Nanobody mutations at a tryptophan site on THO6

A tryptophan, set between a proline and a glycine, was the most distinctive residue of the site examined on THO complex subunit 6 (THO6) from Arabidopsis thaliana.

Target sequence: MYGDATNWNEDEYRESILKEREIETRTVFRTAWAPPARISNPDAFVVASSDGTLAFHSLNSLVSQSASFGYSKGQDVMVAEPERVVRAHEGPAYDVKFYGEDEDALLLSCGDDGRVRGWKWREFAESDVSLHLKENHLKPLLELINPQHKGPWGALSPMPEINAMSVDPQSGSVFTAAGDSCAYCWDVESGKIKMTFKGHSDYLHTVVSRSSASQILTGSEDGTARIWDCKTGKCVKVIGSQDKKSRLRVSSMALDGSESWLVCGQGKNLALWNLPASECVQTIPIPAHVQDVMFDEKQILTVGAEPLLRRFDLNGALLSQIHCAPCSVFSISLHPAGVVAVGGYGGIVDVISQFGSHLCTFRSSSL

Starting nanobody: DVQLVESGGGLVQAGGSLRLSCAASGFTFDKYYMLWGRQAPGKGREWVSGIKYRGSFTLYADSVKGRFTISRDNAKNTLYLQMNNLKPEDTALYYCTRPSRIDRTVDYWGQGTQVTVSS

Folding the sequences together gives this model.
Amino acid sequence: MYGDATNWNEDEYRESILKEREIETRTVFRTAWAPPARISNPDAFVVASSDGTLAFHSLNSLVSQSASFGYSKGQDVMVAEPERVVRAHEGPAYDVKFYGEDEDALLLSCGDDGRVRGWKWREFAESDVSLHLKENHLKPLLELINPQHKGPWGALSPMPEINAMSVDPQSGSVFTAAGDSCAYCWDVESGKIKMTFKGHSDYLHTVVSRSSASQILTGSEDGTARIWDCKTGKCVKVIGSQDKKSRLRVSSMALDGSESWLVCGQGKNLALWNLPASECVQTIPIPAHVQDVMFDEKQILTVGAEPLLRRFDLNGALLSQIHCAPCSVFSISLHPAGVVAVGGYGGIVDVISQFGSHLCTFRSSSL
Amino acid sequence: DVQLVESGGGLVQAGGSLRLSCAASGFTFDKYYMLWGRQAPGKGREWVSGIKYRGSFTLYADSVKGRFTISRDNAKNTLYLQMNNLKPEDTALYYCTRPSRIDRTVDYWGQGTQVTVSS
């Protein structure tokens, strides 16, 4: 009865059971609202998932589908068919960004395979060719490939993953946060690295560009955030504690519109910095590990390892707290009209109106 | 203290199979790329297979592709190498290694487990 409990076949059977459950335990790592900037009625957004797919969804279509299903208290989550889906990466897709502000923008994604891939958004969103033509048309227009380091005895190490991207609209540069503890600045046209930002002692979770100062900011597993001069590649400031006893990763960062205020999600805290003063002016305790942060004007939105979207003012006062369908939330995306998409565990996306009501909740279907 | 302890070696006939294990301790296993290496008698060390910290990407030396499978169990802090269709030229001391996350040099390696494939 237990004759093959210790052999390779048992491990294969166990992996098979885990794969069957993976469909229900997929993770949305990032959502992003699509351009153009002039649309006041949010509709199109993209979902990046742990299965390596990018899925385009229409909010109008989702709301219509959701009305047909009816809601139960989050126990029966609608599986939604996307308008378009591509396999962008081998392994998880961790981030998506748009390069450009109109329908000529590039949709960029990055993932565990150490690549950034890009598509023309117009072609991604509007192409309705046959399946045979779709496969040929789905090839990325752009591909950036992380450096592959030499390992011992002639081995190549695995390609370092790309955990996050930032696009500087003024310079047109793309910045990546990588699993080799470096950030990189890329020339999108040539596909070559223009600058390497080296100094962290552990992999990077996040990168944010600060266009007004020609800087980027990086957040790391090493417990620090760093500010870098894009012209020289040199670190100009180290933020955070290097105390090994309380070393807590910097999982997410955001700048306000003025680029003077920085919020860092670090462990179970939000740290608010005034960058001209080089001061941490506020620390807000959070009951769960912070996984994403952003500014909505002078208010801070945050999500983490709990089913809650929280909003704070700059003084640390809790302004609102909304239940989210994912039990752990990795992404906040805010549309200029005030509509918020959050995504996380279970492949679940929750779309929340500017007034805090749920517009729809769904699992994004994959290929 | 970082420790890497290999097991599962032994004598096997050509065409046979073995499964090697590497028990890791003293560090956060799921944050490191892990690699199996080997050294045959009278030869230099060579790499065999590598695996990223979440198992999403694997590498194999050409001499073992299709025959060997690397895996890891991060809950048990254990690295595995399933070796099938063993050949006499696979005879070697096998050891697991932990490359540096920064420069990919080998920080630590185990003492190894002997695999001997008889013809």

All structures and effects on binding were computed rather than measured. Each trial mutated the best design so far, called the reference, and was compared with it. Residues were numbered sequentially along each chain, without an antibody scheme, which made the target tryptophan W153.

Trial 1 introduced P99→W and I102→N into CDR3, the third binding loop. The starting nanobody had no reliable pose from which to read the old contacts. The pair was predicted to improve binding greatly and became the reference. W99 lay against target G151 and S157, and N102 against target S201. These small residues plausibly left room for a broad indole ring, although the trial did not separate the two mutations.

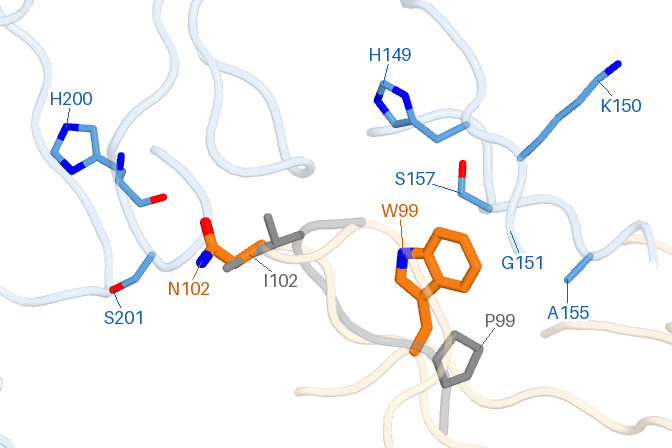
P99→W and I102→N, with old side chains in gray, new ones in orange, and target residues including G151, S157 and S201 in blue. The close-ups each come from a single predicted structure, whose polar contacts are dashed; only those that persist from model to model count as bonds in the text.

Trial 2 combined W99→P with N102→K, replacing the residues that met target G151, S157 and S201. A large loss of affinity was expected. The nanobody could no longer be placed with confidence, perhaps because proline offered less surface and constrained the loop, though the lysine may have contributed.

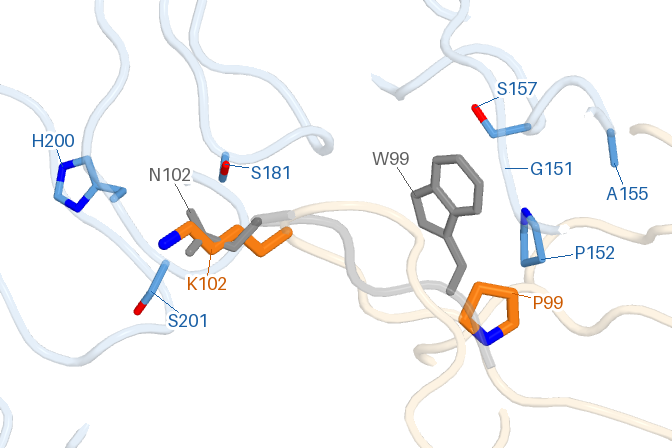
W99→P and N102→K near target G151, S157 and S201.

In trial 3, W99→P was paired with L35→K in CDR1, where the leucine had only grazed target A155 and L156. This combination was predicted to impair binding severely. No dependable pose emerged. A charge beside nonpolar residues could have added to the cost of removing the tryptophan.

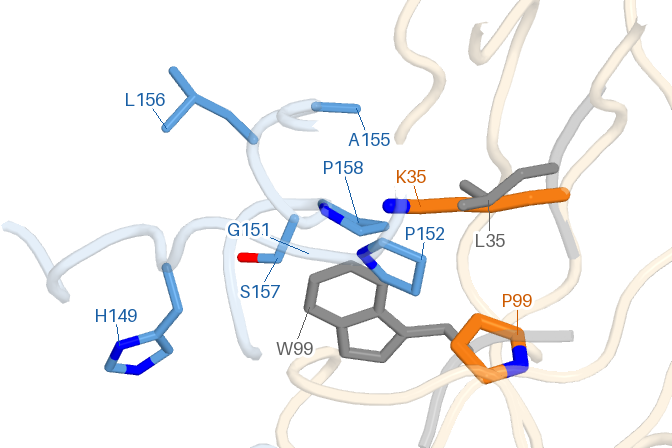
L35→K and W99→P beside target G151, A155, L156 and S157.

Trial 4 tested R104→N and V106→L in CDR3. The arginine had touched target H149 and formed a salt bridge with D180, close to the like charge of K198, while the valine had rested on target P152 and W153. Predicted binding was essentially unchanged, and the reference was retained. N104 hydrogen-bonded to target H149, and L106 kept the valine's partners. The new bond and relief from repulsion may have offset the lost salt bridge.

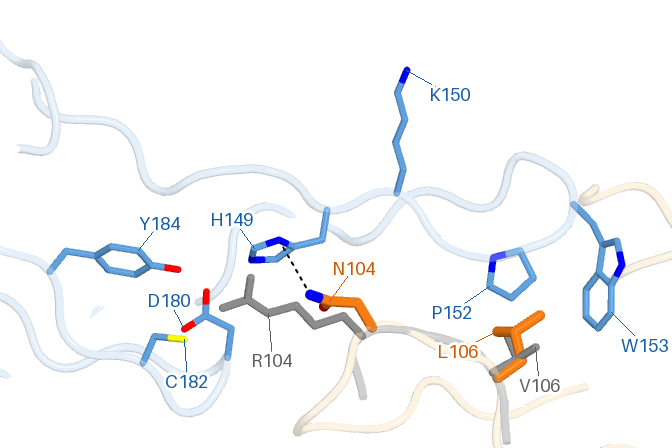
R104→N and V106→L with target H149, P152, W153 and D180.

Trial 5 made the single mutation V106→Y at that same contact with target P152 and W153. It was expected to reduce affinity sharply. The complex had no reliable arrangement, so the cause was uncertain, but tyrosine was probably too bulky for a space that had accepted valine and leucine.

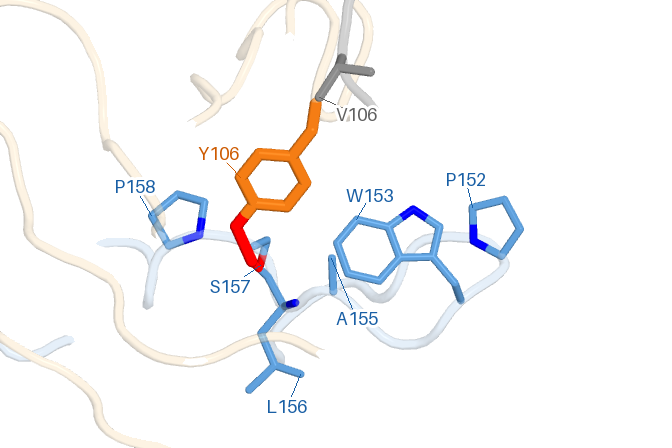
V106→Y next to target P152 and W153.

Trial 6 joined W99→P to R101→T, replacing both the ring against target G151 and S157 and an arginine that paired with target D202 and leaned on Y203. Predicted binding fell steeply, and no trustworthy pose remained. Every design with proline at position 99 had shared this uncertainty, which implicated that position, although it was never varied alone.

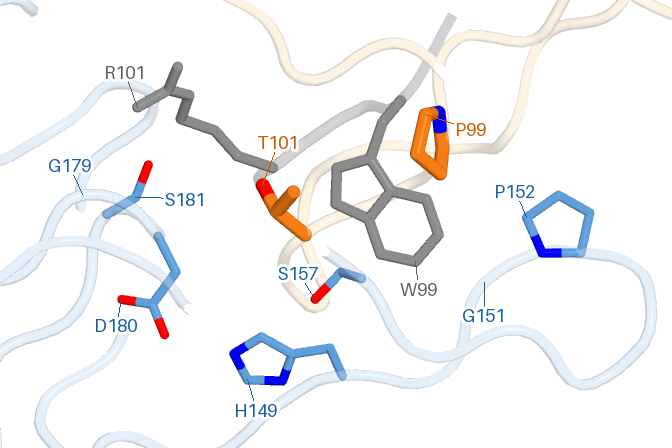
W99→P and R101→T near target G151, S157, D180 and S181.

Trial 7 introduced T97→A and V106→I in CDR3. Both old residues had contacted target W153, and the valine also P152. Together the mutations were expected to enhance affinity, and both were carried forward. The new side chains kept those partners, while binder framework residues W47 and W109 gained packing against target W153. Binder R101 switched its salt bridge from target D202 to E161, and two CDR2 hydrogen bonds were lost. A better enclosure of the target tryptophan was a likely explanation, with neither mutation separately credited.

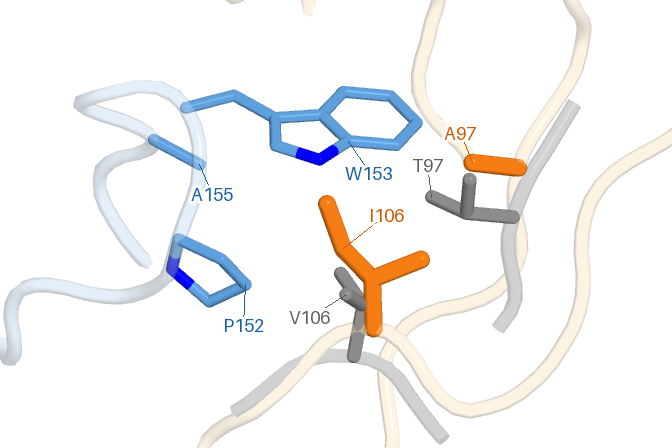
T97→A and V106→I around target P152, W153 and A155.

In trial 8, L59→M changed a CDR2 residue that had lain against target L156. Expected affinity stayed about level, and the leucine was kept. The methionine brushed target Q148, L156, S157 and P158, so several light contacts apparently stood in for one firmer one.

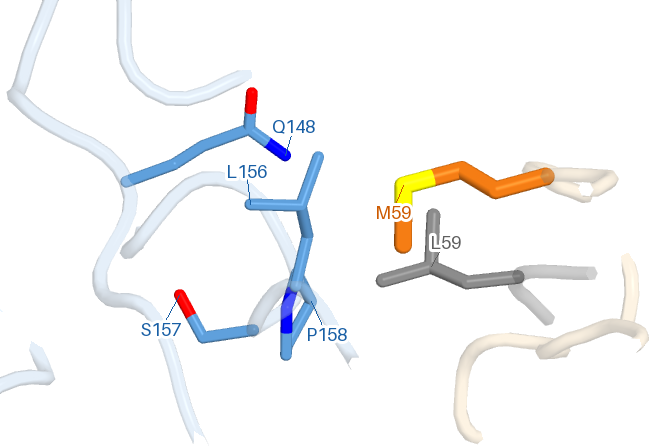
L59→M with target Q148, L156, S157 and P158.

Trial 9 examined Y33→Q in CDR1. The tyrosine had extended along target L156, S157 and P158 and hydrogen-bonded to the L156 backbone. The mutation was predicted to impair binding and was not retained. Glutamine reached only target P158, and binder W47, Y95 and A97 lost their packing against target W153. Replacing a ring with a flexible side chain may have loosened the wider interface.

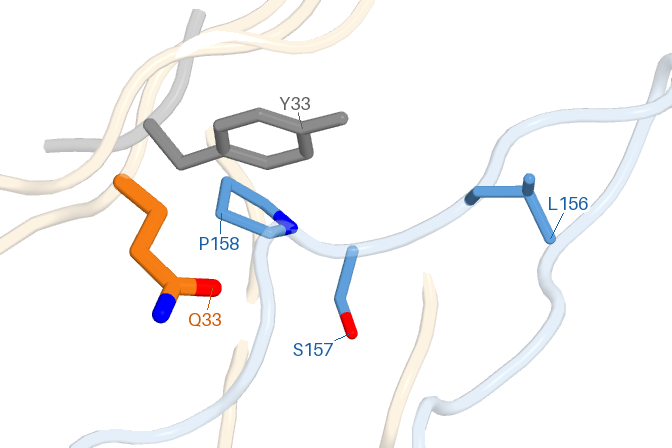
Y33→Q beside target L156, S157 and P158.

Trial 10 applied Y33→W to the same tyrosine along target L156 to P158. Little difference in binding was predicted, leaving the reference in place. W33 gave up target L156 but covered S157, P158, P160 and D180, and this wider reach possibly compensated for the missing hydrogen bond.

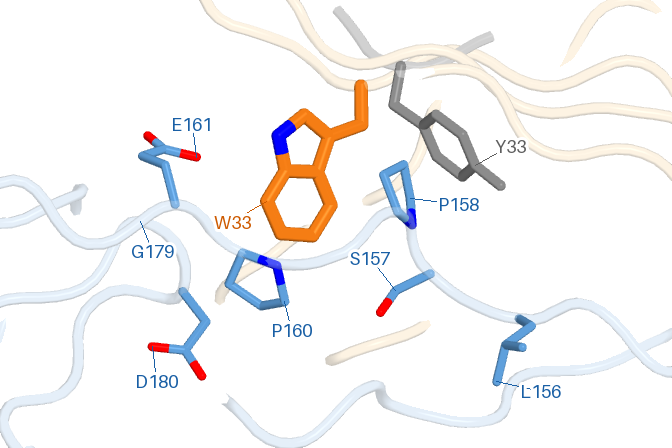
Y33→W among target L156, S157, P158, P160 and D180.

Trial 11 made Y33→H, again removing the hydroxyl that bonded to target L156. This mutation was expected to enhance affinity substantially, and it entered the reference. H33 touched only target P158, while binder K31 gained a salt bridge with target E221 and binder L35 met target W153. Binder K52 also bonded to the target M159 backbone, but it had done so with glutamine and tryptophan too. A compact ring may have let neighbouring residues settle better. The direct contact alone did not explain the result, since glutamine had shared it.

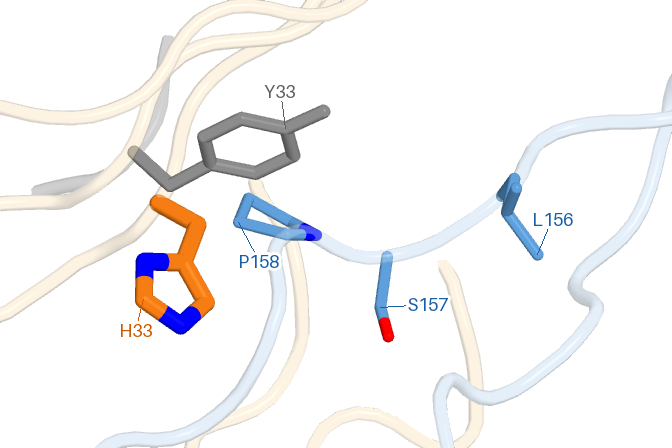
Y33→H alongside target L156, S157 and P158.

Trial 12 tested N102→K alone, at an asparagine that now only skimmed target H149, D180 and S181. Lower affinity was predicted, so the asparagine stayed. The lysine rested on target S201, but binder L35 lost target W153, binder F57 lost target P158, and binder K52 lost its salt bridge with target D112. The longer side chain may have shifted the nanobody on the site.

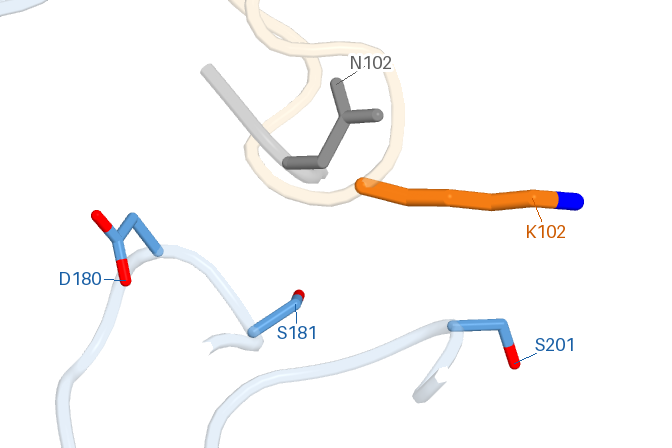
N102→K near target D180, S181 and S201.

In trial 13, D103→I replaced a CDR3 aspartate lying against target H149 and D180. The prediction was for roughly equal binding, and the reference stood. Isoleucine contacted target S157, P160 and D180, while binder Y53 moved its hydrogen bond from target E161 to D112. These exchanges appeared to balance.

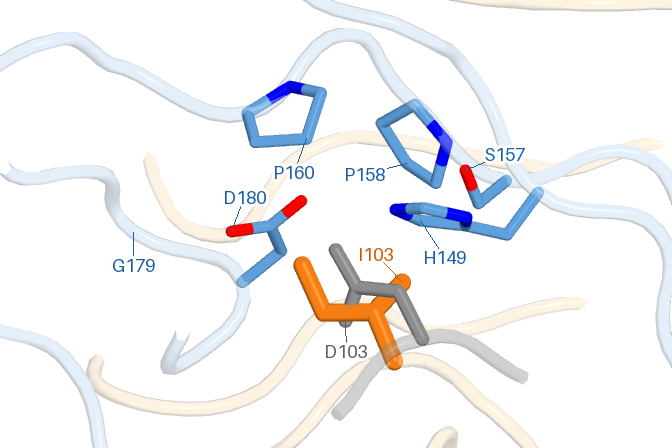
D103→I with target H149, S157, P160 and D180.

Trial 14 combined K52→Y in CDR2 with N102→T. The lysine had formed salt bridges with target D112 and E161, bonded to the backbones of D112 and M159, and touched P158, whereas the asparagine had made only glancing contacts. The pair was predicted to impair binding and was set aside. Y52 still bonded to target D112 and touched P158, and T102 met target S181, S201 and D202. Loss of a positive charge between two acids was a plausible cause, although the threonine's share was unknown.

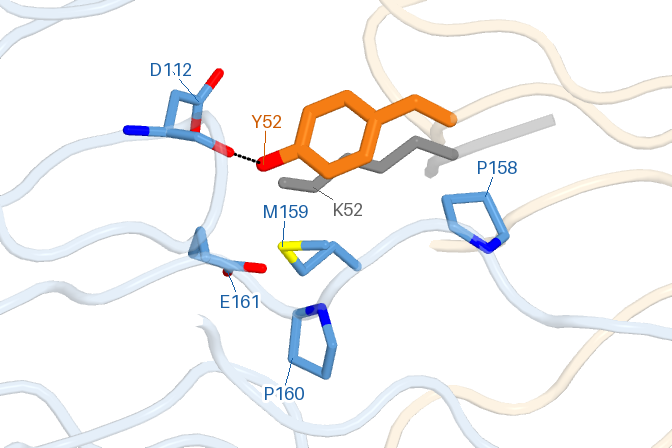
K52→Y among target D112, P158, M159 and E161.

The best design overall came from trial 11. It carried Y33→H, T97→A, P99→W, I102→N and V106→I, and was predicted to bind far better than the start, with a confidently modelled interface.

Final nanobody: DVQLVESGGGLVQAGGSLRLSCAASGFTFDKYHMLWGRQAPGKGREWVSGIKYRGSFTLYADSVKGRFTISRDNAKNTLYLQMNNLKPEDTALYYCARWSRNDRTIDYWGQGTQVTVSS

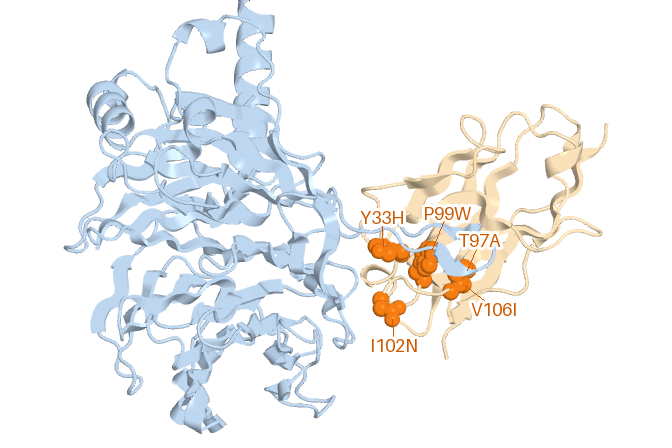
The whole final complex, with the target in pale blue, the binder in pale orange, and side chains that differ from the start as orange spheres.

The predictions favored a binder that enclosed target W153, here with L35, R45, W47, Y95, A97, I106 and W109. Alanine at binder position 97 together with a medium-sized aliphatic residue at 106 suited this enclosure. They also favored tryptophan at 99, spread over target G151 and A155 to P158, with asparagine at 102 and histidine at 33. Around this core, basic binder residues met target acids: K52 paired with D112 and E161, K31 with D202 and E221, and R101 with D202. Binder positions 59, 103 and 104 tolerated the replacements tried. The predictions argued against tyrosine at 106, glutamine at 33 and lysine at 102 and, on the evidence of paired mutations only, against proline at 99 and removal of the charge at 52.